Design review: a 90-residue minibinder against a rhodanese-like domain protein

W18 of the target is the residue to find first. It is a large aromatic side chain near the end of a helix made mostly of greasy residues, and in the starting model five side chains of the binder gather around it: Y23 and L26 from helix 2, and Y80, V83, R84 and L87 from helix 5 supply most of that side of the interface. The target is a rhodanese-like domain-containing protein from Spirosomataceae, and its sequence as used here may be one domain of a longer protein.

Target sequence: MTNSLRIWAVLGLLTLSWACAQRHSSDGTQQASLLPVIDTTGSDLDAAQAQEFIAAHPNAVILDVRTPDEFRAGHIRQATNINLYDSHFANQLATLDRGKTYVVHCAAGLPNGRSRKAIALMDSLGFKQTHHLNGGFSAWQQAGQPVVKQP

The binder is a five-helix minibinder. Its starting sequence, the first current lead, was this:

Starting design: DDEEEIKAMFARMFRLLKNNKEYRELAKYMIKSGLALDIADELESVIKEKGIETFRNVEKEFRRILNEQLEKDPELRKLYDKVREKLKQQ

This is the structural model for those sequences.
């Protein structure tokens, strides 16, 4: 299935969310299950922590696993873009220095999102230090952190 | 049955894309931010993991994922609410 069809499916499903016209439950169940432990020993970083971490670790690689179009529309300064959807993604990761520190992100940082899949693969390939940017590029922008566009 | 619901969903989507500028702005944000693809990945994973077979249950899971994003993304919330308010005027 092409990415366009997947986007259309999401946009289509979005139209159903207003169909129930204000069935606001006055008390939604607040039983949010605790997410699995995501942040141990600094492995997960929010946007402010990620900015501080990157500033403190100039040799850390910022790995943006979004599509090239997303990257060109705006990205973190000096980020390396390797598209998770590229059929050669694993081969491209294999060319990286596994001893370096990585801050890995996608757009939204969902539990089964692109950056979590990338980190899982990097771990299996022997990468030593990977950090997740929680909330992805969306959280980075919302925190007012610096963004550049690819020339 | 599910086929008819899916067709109706897409027909509604295309009408909104044509006629509702607030929906177009929301769609543009979700595409450019990468949120649309991230939601698609999450939904597909949940469908496979839970063995979901009906459109109703796909919609239920999508609604859960969407609500989680609305809670943590103020720009998404703002754009989403603009569409909701516009649709109330109709």
């Amino acid at each position: 299935m092409t990415n366009s069809l997947r986007i259309w499916a999401v946009l289509g499903l979005l139209t159903l969310s207003w169909a129930c016209a204000q069935r606001h439950s006055s008390d939604g169940t607040q039983q949010a299950s605790l997410l699995p432990v995501i942040d141990t020993t600094g492995s997960d970083l929010d946007a402010a922590q990620a900015q501080e971490f990157i500033a403190a670790h100039p040799n850390a690689v910022i790995l943006d696993v979004r599509t090239p179009d997303e990257f060109r529309a705006g990205h973190i300064r000096q980020a390396t873009n390797i598209n998770l959807y590229d059929s050669h993604f694993a081969n491209q990761l294999a060319t990286l220095d596994r001893g370096k520190t990585y801050v890995v992100h996608c757009a939204a940082g969902l539990p089964n999102g692109r950056s979590r899949k990338a980190i899982a693969l990097m771990d299996s390939l022997g990468f030593k230090q990977t950090h997740h940017l929680n909330g992805g590029f969306s959280a980075w922008q919302q925190a007012g952190q610096p963004v550049v566009k690819q020339p | 049955d599910d086929e008819e619901e899916i067709k109706a969903m897409f027909a509604r989507m295309f009408r909104l894309l044509k006629n509702n500028k607030e929906y177009r702005e929301l769609a543009k944000y979700m595409i450019k931010s990468g949120l649309a693809l991230d939601i698609a990945d999450e939904l597909e994973s949940v469908i496979k993991e839970k063995g979901i077979e009906t459109f109703r249950n796909v919609e239920k899971e999508f609604r859960r994922i969407l609500n989680e994003q609305l809670e943590k993304d103020p720009e998404l919330r703002k754009l989403y609410d603009k569409v909701r308010e516009k649709l109330k005027q109709q």

The site has two characters. Along the target helix from I7 to W18 the surface is hydrophobic, and binder helices 1, 2, 4 and 5 cover it with side chains such as M9, F10, M13, L26, F55, V58, F62 and L87. Beside it lies a polar, charged patch: R6 and R114, E70 and Y85, and the loop from C106 to G113. Binder helix 3 faces this patch. There D38 pairs with target R114, D41 and E44 pair with target R6, and E42 hydrogen-bonds to target N112.

No measured affinities stand behind any comparison below; the structures and the rankings alike are computed.

The first candidate combined two changes in binder helix 3, L37F/S45Q. It was inferior to the current lead by the score, and the lead stayed as it was. In the lead, L37 lay against target N3, I7 and Y85, while S45 sat against target N112. The model of the candidate did not settle on a trustworthy interface, so there are no new contacts to read. Phenylalanine is bulkier than leucine and glutamine bulkier than serine, so crowding is a possible reason, but the pair does not show which change mattered.

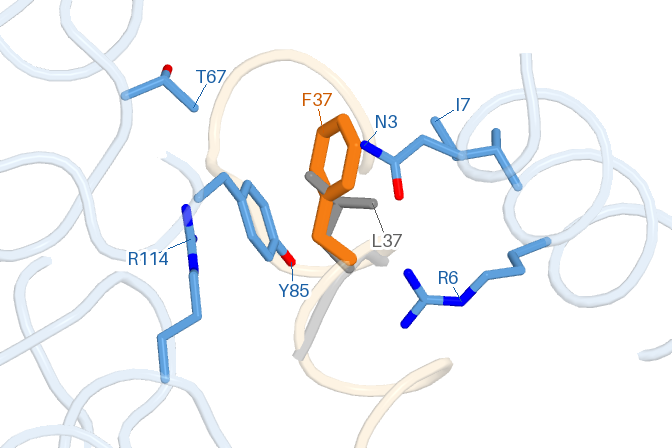
Close-up of L37F, with the old side chain in gray, the new one in orange and target residues N3, R6, I7, T67, Y85 and R114 in blue. Dashes in these pictures mark polar contacts in a single prediction; the description keeps to bonds found in a majority of the models.

Next came E59R, in binder helix 4. The candidate was expected to bind about as well as the lead, which was kept. E59 rested against target L16, and R59 did the same. The one loss was nearby, where the side chain of binder R63 no longer hydrogen-bonded to the backbone of target L16. Reversing the charge made little difference, perhaps because the neighbor here is an uncharged leucine.

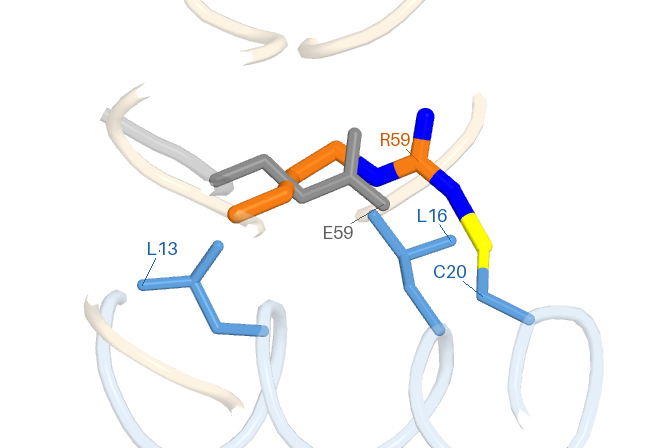
Close-up of E59R with target residues L13, L16 and C20.

P74K changed the start of binder helix 5. By the score it was level with the lead, and it was not carried forward. Both the proline and the lysine made only slight contact with target Q142. With so little touching the target in either case, a neutral result is unsurprising.

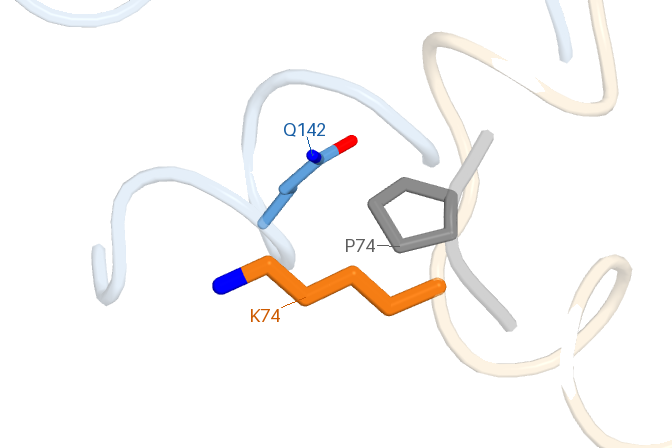
Close-up of P74K with target residue Q142.

The next candidate was M30W, in binder helix 2. This change was predicted to impair binding, and the lead stood. M30 had only grazed target V10 and L14. With tryptophan in its place, no dependable interface was modelled. The likeliest reason is size: tryptophan is much larger than methionine and may not fit where the helices meet the target.

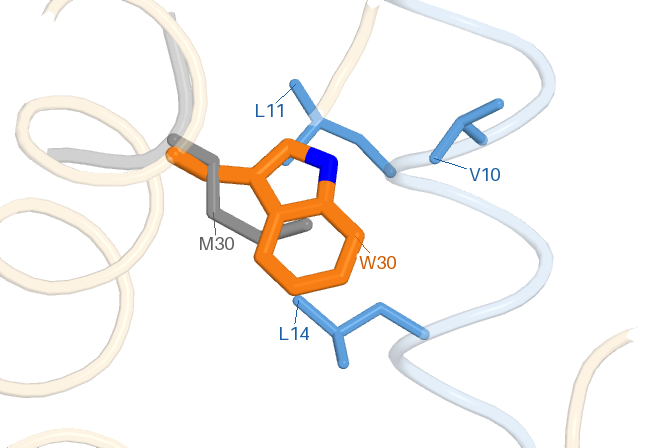
Close-up of M30W with target residues V10, L11 and L14.

A36G/L87T then paired a change in binder helix 3 with one near the end of helix 5. The candidate was expected to be a weaker binder and was set aside. A36 had sat against target I7, and L87 against target W18. Neither new contact could be read, because the modelled interface was not reliable. Both changes remove hydrophobic surface from a greasy contact, which may be the cause, though the blame cannot be divided between them.

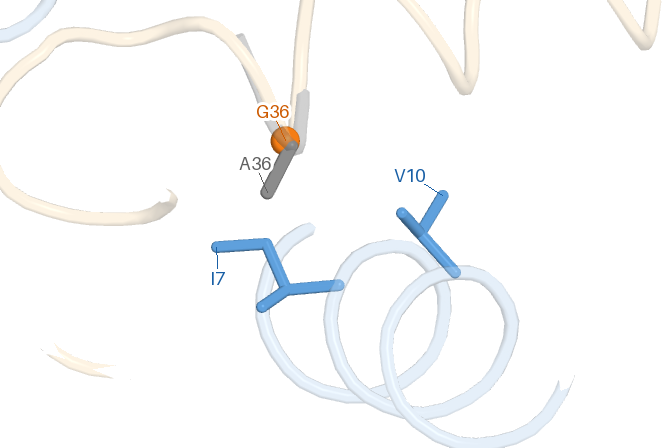
Close-up of A36G with target residues I7 and V10.

F10Y, in binder helix 1, followed. It was neither superior nor inferior by the score, so F10 remained. Phenylalanine and tyrosine both lay against target W8 and A9. The two side chains share an aromatic ring, and that shared ring probably explains why the exchange was tolerated.

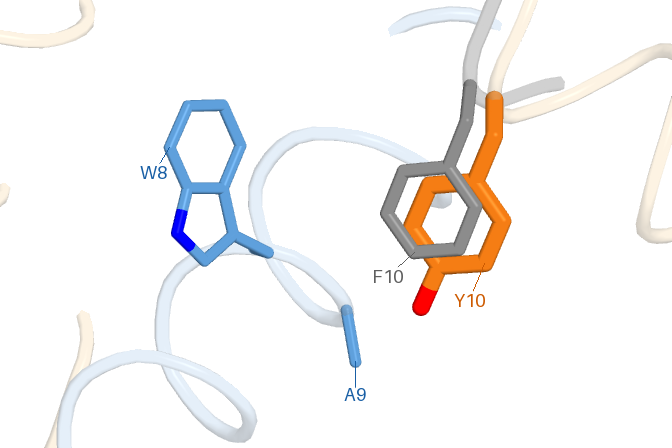
Close-up of F10Y with target residues W8 and A9.

L87V returned to binder helix 5, this time with a single change. It was predicted to leave binding about where it was, and the lead was unchanged. V87 still met target W18, although binder L26 lost its own contact with that tryptophan. Valine is smaller than leucine but just as hydrophobic, which is probably enough at this spot.

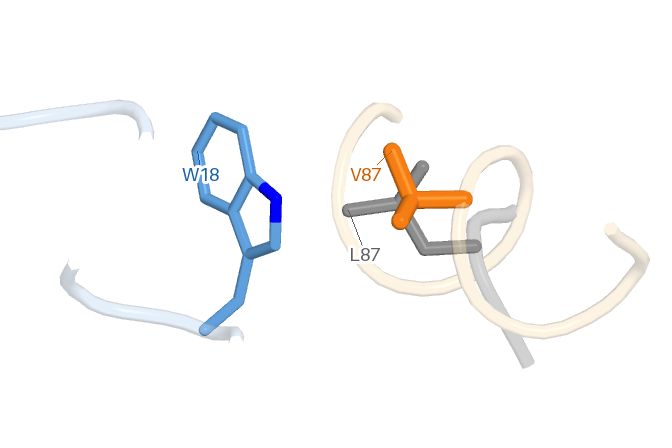
Close-up of L87V with target residue W18.

L43R/V58T joined a change in binder helix 3 to one in helix 4. This candidate was expected to hurt binding badly, and it was dropped. In the lead, L43 brushed target L13 and V58 sat squarely against it. The candidate gave no interface firm enough to interpret. Putting a charge and a polar group beside a leucine is a plausible reason for so large a drop, but the two changes were never separated.

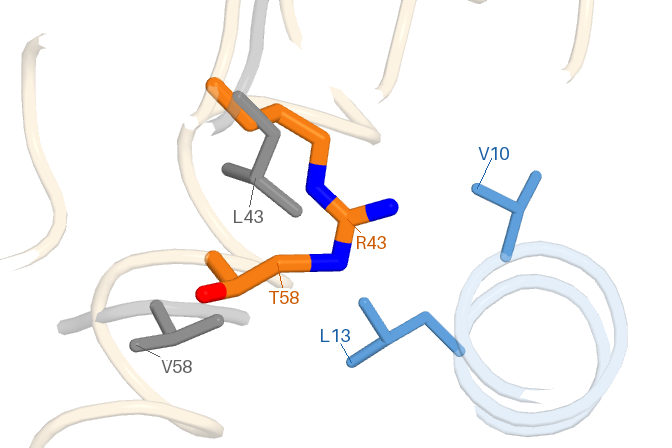
Close-up of V58T and L43R, with the variant laid onto the earlier design's pose, beside target residues V10 and L13.

R12Q/R84I altered binder helices 1 and 5 together. The outcome was about even with the lead by the score, and neither change was kept. Q12 stayed against target T15, and I84 stayed against target W18. Elsewhere, binder L26 came away from W18, and the side chain of R63 lost its hydrogen bonds to the backbone of target L16 and S17. Keeping both direct contacts without either positive charge suggests that the charges were not essential, at least as a pair.

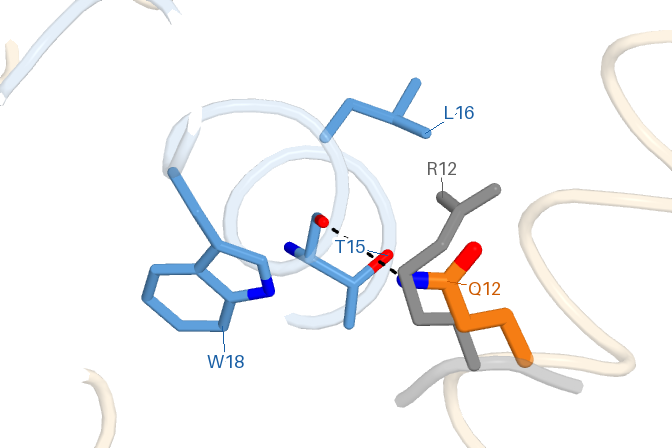
Close-up of R12Q with target residues T15, L16 and W18.

M9K placed a lysine in binder helix 1. It was predicted to impair binding, so the methionine stayed. M9 had nestled among target G12, L13 and L16, and the model with K9 offered no interface that could be trusted. A charged side chain is costly to bury among leucines, which is the probable reason.

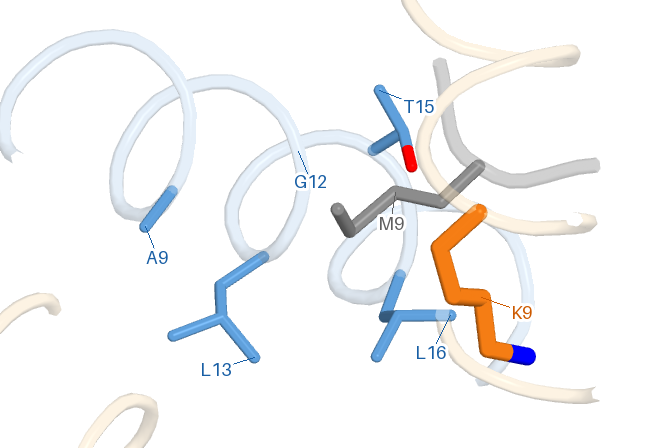
Close-up of M9K with target residues A9, G12, L13, T15 and L16.

L37N went back to the position in binder helix 3 that faces target Y85, now without any second change. The candidate was superior by a wide margin by the score, and N37 became part of the current lead. L37 had touched target N3, I7 and Y85. N37 kept the contact with Y85, hydrogen-bonded to target E70, and made a backbone hydrogen bond to target R6. Nearby, binder K32 settled against target A73, the backbone of S33 hydrogen-bonded to target R66, and L35 reached target A108. A polar side chain probably suits this charged patch better than leucine, which cannot hydrogen-bond through its side chain.

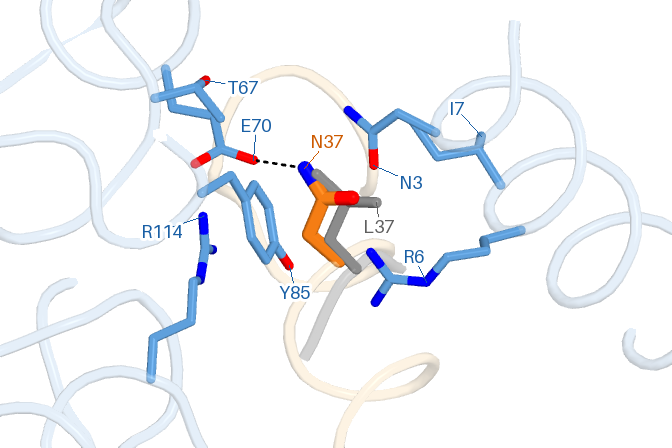
Close-up of L37N with target residues N3, R6, I7, T67, E70, Y85 and R114.

With N37 in place, M30W/F62L changed binder helices 2 and 4. It was expected to be a weaker binder than the new lead, and neither change was retained. This time the tryptophan could be read: W30 lay against target V10, L11 and L14, more than M30 had touched. L62, however, kept only target L13, where F62 had also covered V10 and L14. Binder L35 gained target A107, but I39 let go of V10, Y80 let go of L14, and the backbone hydrogen bond from N37 to target R6 was lost. The added bulk at position 30 may have displaced its neighbors, though F62L could have contributed.

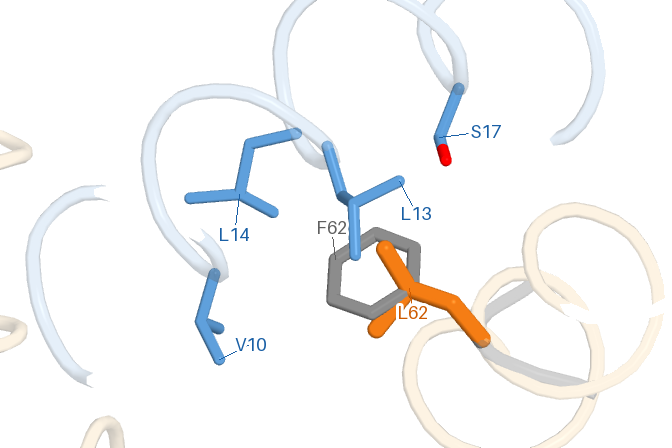
Close-up of F62L with target residues V10, L13, L14 and S17.

E59T revisited binder helix 4. It was about equal to the lead by the score, and E59 stayed. T59 only skimmed target L13 and L16, and the hydrogen bond from the R63 side chain to the backbone of L16 was again absent. As with arginine at this position, the exchange had no clear effect, so the glutamate's charge is probably not needed here.

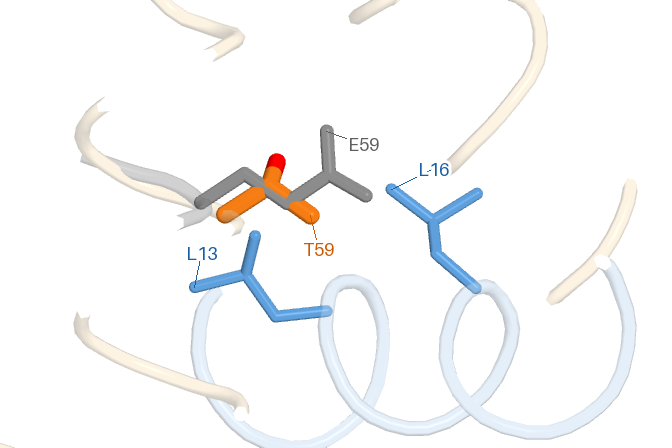
Close-up of E59T with target residues L13 and L16.

Y80T took away a large aromatic side chain in binder helix 5. Binding was predicted to be roughly unchanged, and the lead kept its tyrosine. Y80 had packed against target L14, S17 and W18 and hydrogen-bonded to S17, whereas T80 did little more than graze W18. So much lost contact would suggest a penalty, and the contacts do not explain why none appeared.

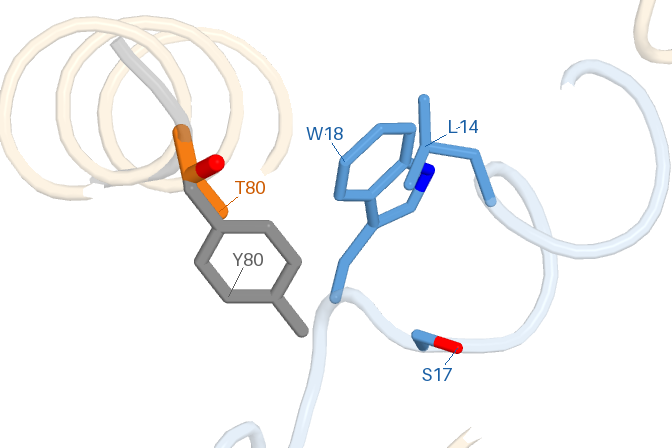
Close-up of Y80T with target residues L14, S17 and W18.

M30L/P74K brought together two positions already examined, in binder helices 2 and 5. The pair was predicted to improve binding, and both changes were carried into the current lead. L30 touched target L11 and L14 only lightly, much as M30 had touched V10 and L14. At the other site, P74 had packed against target Q142, while K74 made a backbone hydrogen bond to it. Binder L35 also gained target A107. Leucine keeps position 30 hydrophobic without tryptophan's bulk, which may have helped. P74K alone had been neutral on the earlier lead, but M30L was never tried alone, so the gain belongs to the pair.

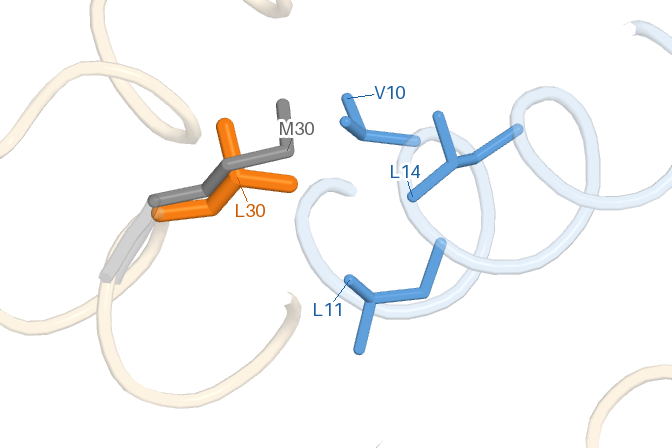
Close-up of M30L with target residues V10, L11 and L14.

Y23F/R63Q changed binder helices 2 and 4. The candidate was neither expected to help nor to hurt, and the lead was left alone. F23 lost the tyrosine's side-chain hydrogen bond to the backbone of target L11, but it still packed against T15 and W18 and added L14. Q63 hydrogen-bonded to target S17, where R63 had only brushed L16, S17 and R23. The aromatic ring at position 23 survived the exchange, which may be why losing the hydroxyl cost little.

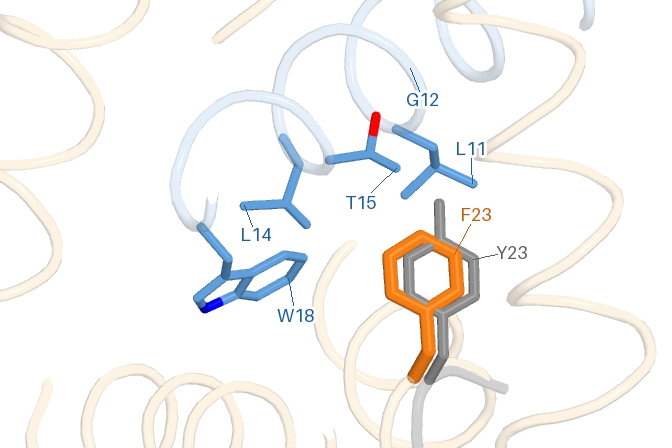
Close-up of Y23F with target residues L11, G12, L14, T15 and W18.

The overall best design was therefore the lead that carried L37N, M30L and P74K. It was far superior to the starting design by the score, and its interface was modelled with confidence.

Final design: DDEEEIKAMFARMFRLLKNNKEYRELAKYLIKSGLANDIADELESVIKEKGIETFRNVEKEFRRILNEQLEKDKELRKLYDKVREKLKQQ

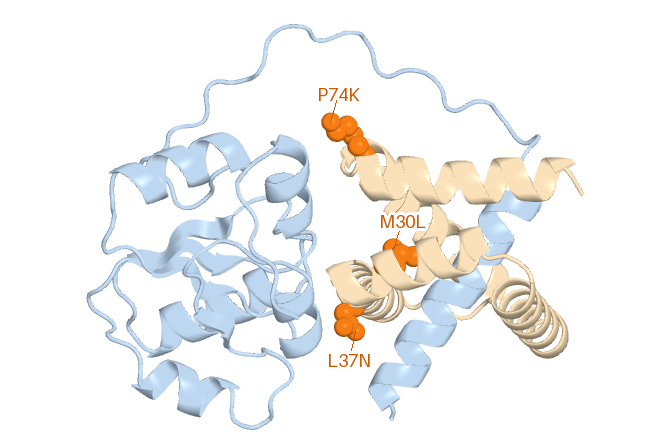
The whole final complex, with the target in pale blue, the binder in pale orange and the side chains that differ from the start as orange spheres.

What this target wants, as far as the predictions go, is a greasy face and a polar edge. Along the target helix, they favor an uncharged, hydrophobic side chain at binder position 9, where lysine was unfavorable. Position 10 accepted either phenylalanine or tyrosine against W8 and A9. Position 87 accepted leucine or valine against W18; threonine appeared only in a poorer candidate that also carried A36G, so it is suspect rather than excluded. L43 and V58 are best left hydrophobic, since changing both to polar residues came out far worse, though either might be responsible.

Position 30 calls for moderate size. Tryptophan was unfavorable both alone and alongside F62L, while leucine belonged to a favorable pair. F62 covers V10, L13 and L14 and is a sensible residue to keep, but its own weight was not isolated.

At the polar edge, the clearest preference is for asparagine at position 37, near E70 and Y85. Phenylalanine there fared worse, but only together with S45Q. D38, D41, E42 and E44 supply acidic partners for R114, R6 and N112; they were never varied, so keeping them is prudence rather than a tested rule.

Some positions leave room for other needs. Position 59 tolerated glutamate, arginine and threonine, and position 80 tolerated threonine despite the lost contacts. R12Q with R84I, and Y23F with R63Q, were neutral as pairs. Above all, the predictions advise against charge within the leucine-rich face and excess bulk at position 30, and they favor hydrogen-bonding side chains where the target itself turns polar.